Designing a minibinder for a Collinsella RpiR family transcriptional regulator

The target is an RpiR family transcriptional regulator from Collinsella: MQDSFYNHVKSGEKDLNDLEGKILRYIVSLRGDIEQATSKGIAAHFYVAPNTIVRLAHKLGFTGFTELKHSYLLSLERNRYTIETIPLDLQIIQTKDLVHDITINKVVDAIEHAGHIVFFCSGFSKYPCLEMAEKLKIMGKNTDTLSERHVMRHYAELLGPDDLVFSVSISGETEVSIDATSIAKSRGSKIVTMTGISKNSLSKLADIPLFTVEKQVRFGNMDLDSRLMFHYVFEMIFERFFERTQQAEMES

The starting binder, which is the first template: GDDDGFNMTKEEFAAKLKAMAEKVYKESSDDSDDDEKEALKEIIDDQIENILFVLDSNLSQLGEDDSEEVIQEIIESLLNNFLLYLFVVMRSR

A model of the two together, with the target as the first chain:
């Protein structure tokens, strides 16, 4: 009989200290992104040795992090689906409450001054980015949307202080995006991030972090989470940019 | 100025979030077992931490010339966000 991830956690969680509990909650928050995670990466996030992650897995009854990871991925596939019940109208209001006009204006300032605007994204998050990038391109901005690991890293190494990065990730823990964004930051590029509301690794790299309230939707290990609020925030930014551009043209 | 009496400090804001959470904890105790009560507390406490992180992020965007009114607008928006969060949490139970 195959033990479920839930049964391992339930039987072992009482043996966890506060830090181990926080690490476990972080691991679970990764959902499908855990496939890309390593014990070394998780340990770095918490400023602990990688063996701390291995010992956590042992306390939960796994032979190591690899078995823990595979068990969690399997549990995501075995769940038929999960939908958080949050009304769409409340998602919009809650997201709007997270983004002040001053922050929108600072993002628009960055867009106006940028030479090259690059979007780092993955999965379904690329669709809000593609729309925004194309609308900015119509307005005369130089934009690219990058969703492949090797392409992101390559382009990040070419960026500089005159360039702007939008790095977009629901969890804010997508390793390829964190890696590419860190490279771009070290090259002096301005960093805007957009993530779900959390204390996440990607937003800590940002000059301007943006946060959304997204509905979780799971089907096994598939990420069907809503990206509607990414579209909403991009629309707020684009409307402001468009208005300012039209005002400037009328005054010239 | 100094303390002009219509401002909410970051510390007062954090205290208000915790007070709002305490009302939720009292209401839930009548119809939940101990494990469910503790899980609810952890979720709400984590959300308070997220809200405070967003506050810090928003405040870091302000320049030296930005007014106290802008600071209070940010605080009011985040208070509303947390109120709606609690409303959703209570209705899902």
């Amino acid at each position: 009989m195959q033990d479920s991830f839930y049964n391992h956690v339930k039987s072992g969680e009482k043996d966890l200290n506060d830090l181990e509990g926080k690490i476990l909650r972080y691991i679970v928050s990764l959902r499908g992104d855990i496939e890309q995670a390593t014990s070394k990466g998780i340990a770095a996030h918490f400023y602990v040795a990688p063996n701390t992650i291995v010992r956590l897995a042992h306390k939960l009854g796994f032979t190591g992090f690899t078995e823990l990871k595979h068990s969690y991925l399997l549990s995501l596939e075995r769940n038929r689906y999960t939908i958080e019940t949050i009304p769409l109208d409340l998602q919009i209001i809650q997201t709007k409450d997270l983004v002040h006009d001053i922050t929108i204006n600072k993002v628009v300032d960055a867009i106006e001054h940028a030479g090259h605007i690059v979007f780092f994204c993955s999965g379904f998050s690329k669709y809000p980015c593609l729309e925004m990038a194309e609308k900015l391109k119509i307005m005369g901005k130089n934009t690219d949307t990058l969703s492949e690991r090797h392409v992101m890293r390559h382009y990040a190494e070419l960026l500089g202080p005159d360039d702007l990065v939008f790095s977009v990730s629901i969890s804010g823990e997508t390793e390829v995006s964190i890696d590419a964004t860190s490279i771009a930051k070290s090259r002096g590029s301005k960093i805007v991030t957009m993530t779900g509301i959390s204390k996440n690794s990607l937003s800590k790299l940002a000059d301007i972090p943006l946060f959304t309230v997204e509905k979780q939707v799971r089907f096994g290990n598939m990420d069907l989470d809503s990206r509607l609020m990414f579209h909403y925030v991009f629309e707020m930014i684009f409307e402001r940019f468009f208005e300012r551009t039209q005002q400037a043209e009328m005054e010239s | 100025g100094d303390d002009d009496g219509f401002n909410m400090t970051k510390e007062e804001f954090a205290a208000k979030l915790k007070a709002m959470a305490e009302k939720v904890y009292k209401e839930s105790s009548d119809d939940s077992d101990d494990d469910e009560k503790e899980a609810l507390k952890e979720i709400i406490d984590d959300q308070i931490e997220n809200i405070l992180f967003v506050l810090d992020s928003n405040l870091s965007q302000l320049g030296e010339d930005d007014s106290e009114e802008v600071i209070q607008e940010i605080i009011e928006s985040l208070l509303n966000n947390f109120l709606l969060y609690l409303f959703v949490v209570m209705r899902s139970r």

All structures and outcomes here come from computed predictions, not from measurements.

Q: The first design changes the binder's N to L at position 58 and L to V at position 78. N58, in helix 2, grazes target L98 and T103, while L78, in helix 3, rests on target L98. Would this be a step backward?

A: Yes, predicted binding worsens, and the template stays. L58 reaches target F211, but V78 only brushes target D97 and L98, and binder Q61 trades target D207 and I208 for T103. Valine may be too short, though either mutation could be responsible.

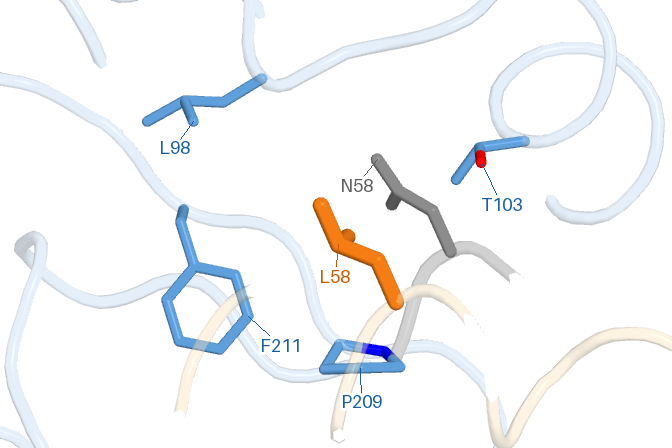
N to L at position 58 near target L98, T103, P209 and F211, with the old side chain gray, the new one orange and target residues blue. These views use one predicted model apiece and draw its polar contacts as dashes; the text counts only contacts that most of the models share.

Q: Binder N50, in helix 2, lies against target I197 and S198. Does N to H at position 50, with N to L at position 58, improve binding?

A: No, it is predicted to bind far worse. The binder cannot be placed reliably, so there are no contacts to explain why.

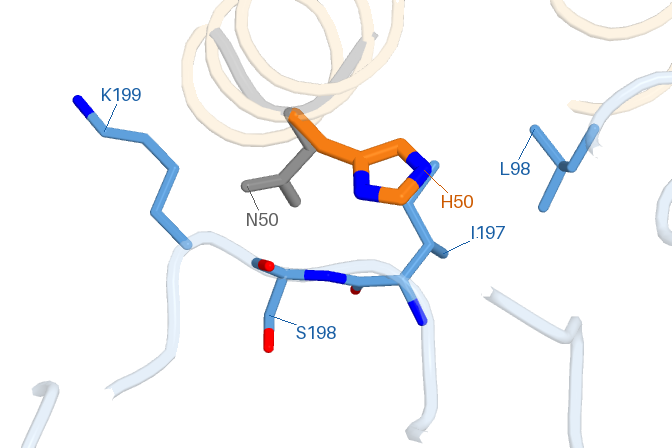
N to H at position 50, overlaid on the template's pose, near target L98, I197, S198 and K199.

Q: Binder D34 has no stable partner, while E73 hydrogen-bonds to target H100. Is binding worse or better with D to E at position 34 and E to K at position 73?

A: Worse, the prediction says. E34 stays unengaged, K73 loses the hydrogen bond, and binder L78 and N80 let go of target L98 and D97. Lysine cannot accept a hydrogen bond from histidine, which makes it the likelier cause.

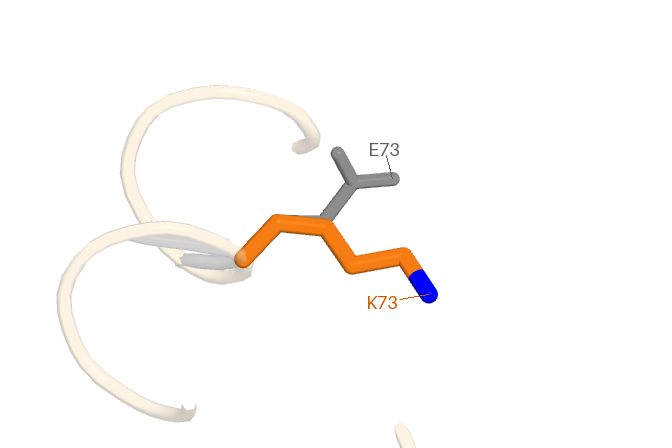
E to K at position 73, with the old binder overlaid on the new pose and no target residue near enough to draw.

Q: Binder F53, in helix 2, sits against target K199 and F211, and S77, in helix 3, against target D97. Would F to Y at position 53 with S to A at position 77 be a step backward?

A: No, a predicted step forward, and this design becomes the template. Y53 keeps the ring's contacts, adds target S198 and hydrogen-bonds to target S203, while A77 still meets target D97. The added hydroxyl plausibly suits this partly polar site, but neither mutation is tested alone.

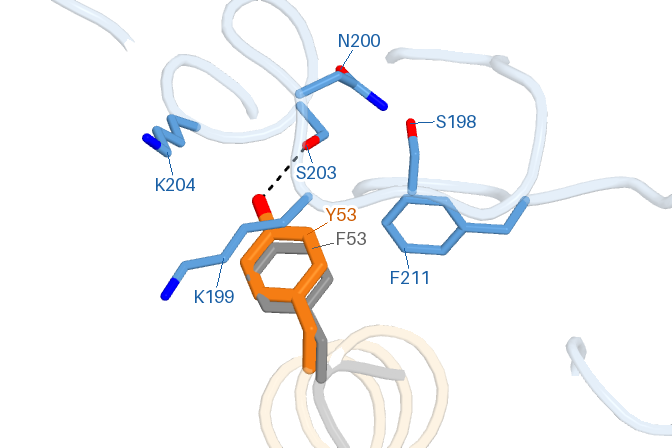
F to Y at position 53 among target S198, K199, S203 and F211.

Q: In this template, N50 touches target I197 and S198 and bonds to the backbone of target K199, while L78 still rests on target L98. Does N to H at position 50 with L to Q at position 78 help?

A: No, predicted binding falls sharply. H50 keeps its neighbors but loses the backbone bond, and Q78 exchanges its hydrophobic contact for a bond to the backbone of target D97. Binder N80 and N81 lose their bonds to that residue. These losses apparently outweigh a new salt bridge from binder E49 to target K199.

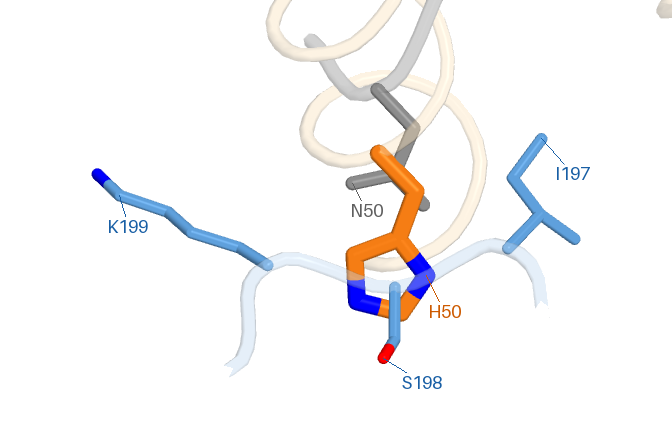
N to H at position 50 beside target I197, S198 and K199.

Q: Binder E49 makes no lasting contact, whereas Y53 touches target S198, K199, S203 and F211. Does binding get worse or better with E to Q at position 49 and Y to E at position 53?

A: Much worse, as modelled. Q49 skims target K199, which is also the only partner E53 retains. Removing the ring from target F211 probably costs more than new hydrogen bonds from binder S57 and N58 repay.

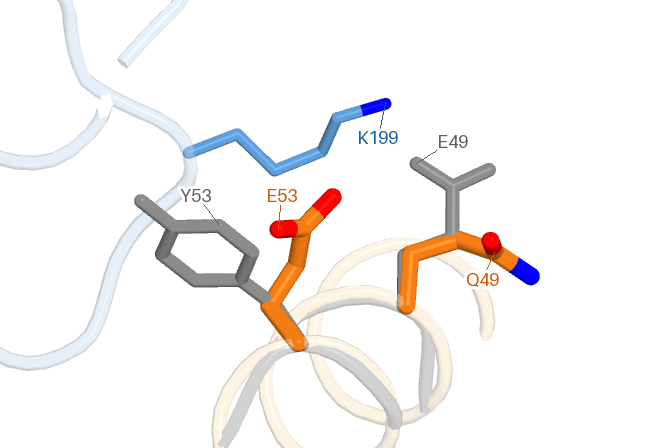
Y to E at position 53 and E to Q at position 49 near target K199, with the old binder overlaid on the new pose.

Q: In helix 3, A77 touches target D97, and L84 lies on target I93 and Q94. Would A to D at position 77 with L to P at position 84 be a setback?

A: Yes, a large predicted one. D77 puts a negative charge beside target D97, and P84 meets target L90 in place of leucine's partners. Charge repulsion and proline's disruption of the helix could both contribute.

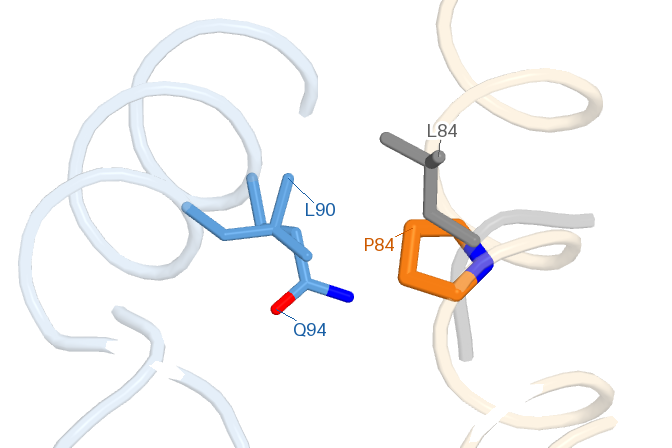
L to P at position 84 near target L90 and Q94, with the old binder overlaid on the new pose.

Q: Binder N50 holds the target's I197 to K199 loop, and L78 meets target L98. Does N to R at position 50 with L to P at position 78 make a better binder?

A: No, binding is expected to be far worse. No trustworthy arrangement of the complex emerges, so crowding by arginine and a proline kink in helix 3 remain guesses.

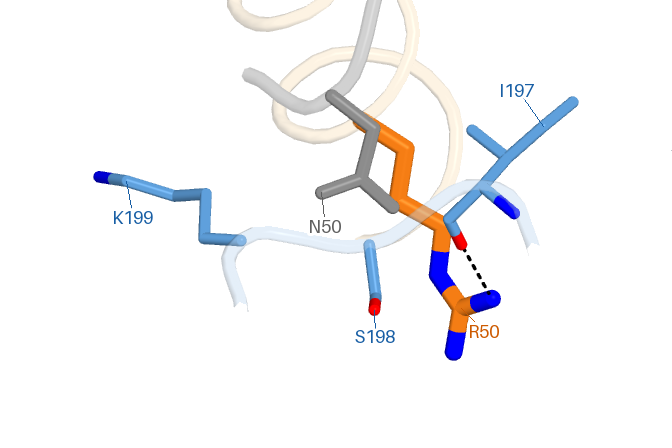
N to R at position 50 beside target I197, S198 and K199.

Q: Binder I74 leans on target H100, and N81 hydrogen-bonds to target D97 and the backbone of target Q94. Is binding worse or better with I to T at position 74 and N to L at position 81?

A: Worse, by prediction, and the binder shifts. T74 bonds to target H100 and L81 contacts target Q94, I197 and V213, but the bonds from binder E73, N80 and N81 disappear. The new contacts seem a poor substitute for that polar network along helix 3.

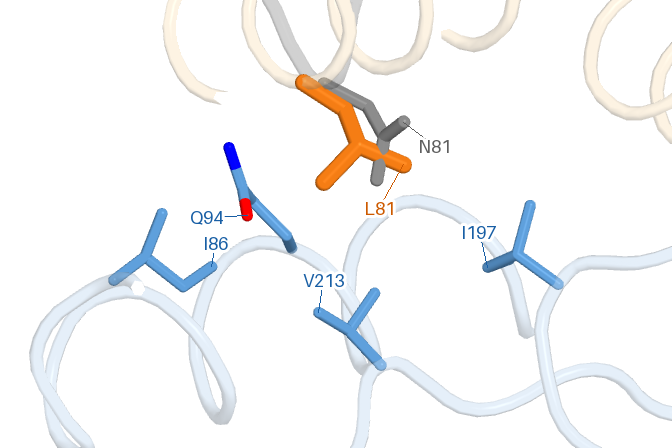
N to L at position 81 among target I86, Q94, I197 and V213, with the old binder overlaid on the new pose.

Q: Binder D4, in a loop, has no regular partner, while N58 in this template bonds to the backbone of target L98. Would D to E at position 4 with N to V at position 58 be a step backward?

A: Yes, computed binding weakens. E4 remains free, V58 meets target F211, and the binder moves, losing the bonds from its N80 and N81. Valine's side chain cannot hydrogen-bond, and like leucine earlier it may remove a polar contact that positions the binder.

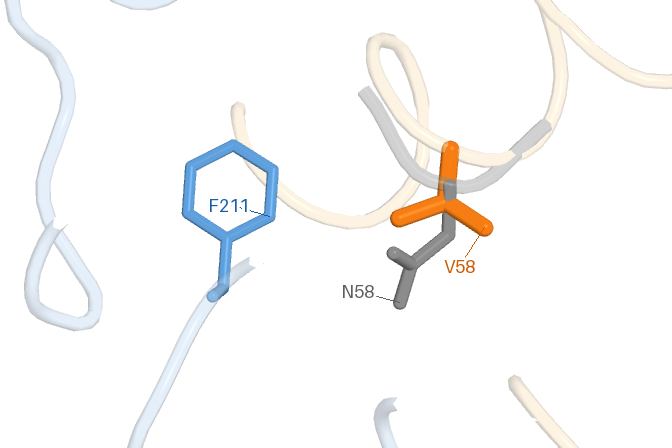
N to V at position 58 near target F211, with the old binder overlaid on the new pose.

Q: Binder N50 bonds to the backbone of target K199, and V70, in helix 3, touches target I102. Does N to V at position 50 with V to P at position 70 strengthen binding?

A: No, it is predicted to weaken. P70 keeps target I102 and V50 keeps target I197 and S198, but the backbone bond is gone. Together with the histidine and arginine designs, this suggests that asparagine fits this loop particularly well, although each replacement comes with a second mutation.

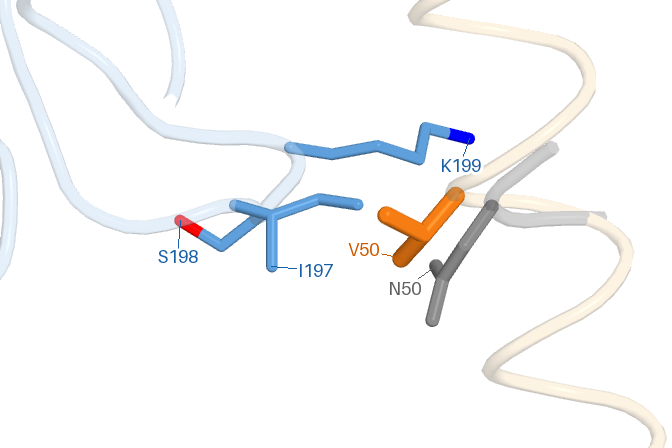
N to V at position 50 beside target I197, S198 and K199.

Q: Binder D34 and E42, both in helix 2, make no consistent target contact. Is binding worse or better with D to E at position 34 and E to L at position 42?

A: Most likely neither, as the prediction is about the same, and the template stays. Neither new side chain engages the target, which probably explains the tolerance.

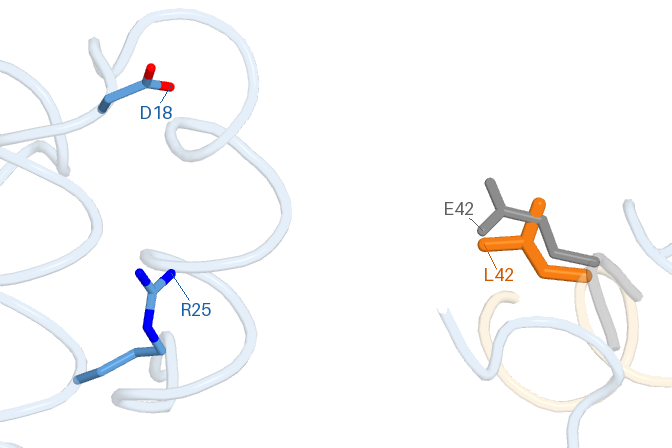
E to L at position 42, shown with target D18 and R25.

Q: Binder Q61 bonds to target K106 and D207 and touches target I208, while Y85 grazes target Q94. Would Q to N at position 61 with Y to F at position 85 set the binder back?

A: Yes, modelled binding worsens. F85 still grazes target Q94, but N61 gives up glutamine's partners for a bond to target T103. The shorter amide may be unable to reach the backbone of target D207.

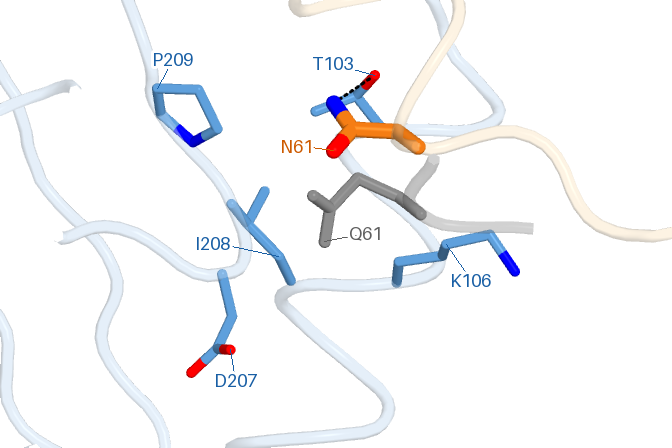
Q to N at position 61 among target T103, K106, D207 and I208.

Q: Binder D35, in helix 2, and E76, in helix 3, both lack stable target partners. Does D to I at position 35 with E to R at position 76 improve binding?

A: Yes, predicted binding goes up, and this design becomes the template. I35 settles against target H70, L73 and E77, while R76 stays unengaged. Binder E38 gains target H70 and L74, and binder A39 gains target R78. Swapping an acid for a hydrophobic side chain near target E77 plausibly lets the helices meet, though R76 may contribute too.

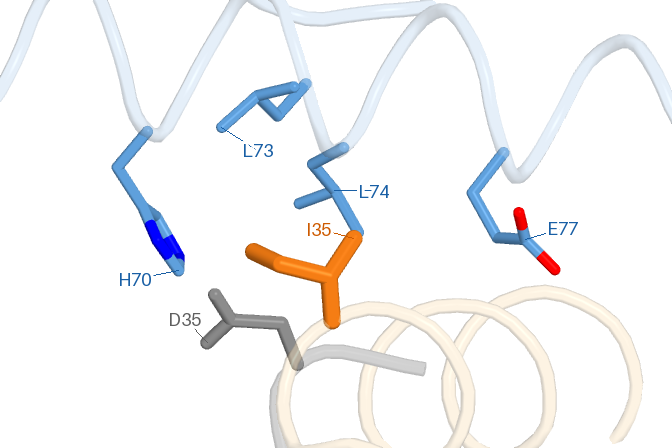
D to I at position 35 among target H70, L73, L74 and E77, with the old binder overlaid on the new pose.

The best predicted design overall carries I35, Y53, R76 and A77: GDDDGFNMTKEEFAAKLKAMAEKVYKESSDDSDDIEKEALKEIIDDQIENILYVLDSNLSQLGEDDSEEVIQEIIRALLNNFLLYLFVVMRSR

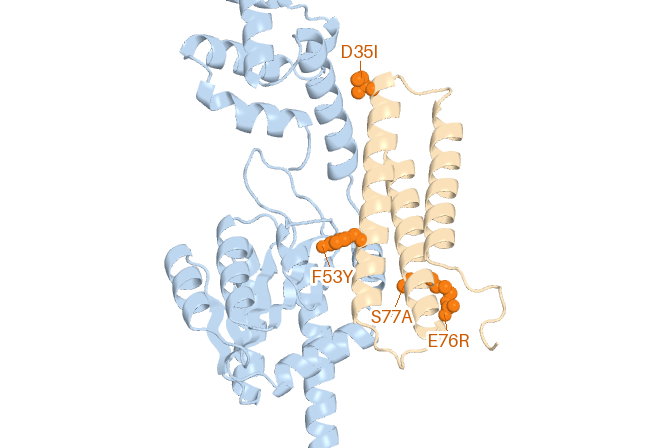
The whole final complex, with the target pale blue, the binder pale orange and side chains that differ from the start as orange spheres.

The predictions favor a binder that combines hydrophobic contacts with well-placed amides, though paired mutations leave individual credit uncertain. On helix 2, they favor a hydrophobic residue at 35 against the target helix around L73, and tyrosine at 53 to reach both target F211 and S203. Binder N50, N58 and Q61 supply hydrogen bonds to the target's backbone.

On helix 3, they favor a hydrogen-bond acceptor at 73 for target H100, a small neutral residue at 77, leucines at 78 and 84 for target L98 and I93, and asparagines at 80 and 81 around target D97. They argue against an acid beside target D97, prolines in helix 3, losing the ring at 53, and replacing the binder's backbone-binding amides with hydrophobic, bulkier or shorter side chains.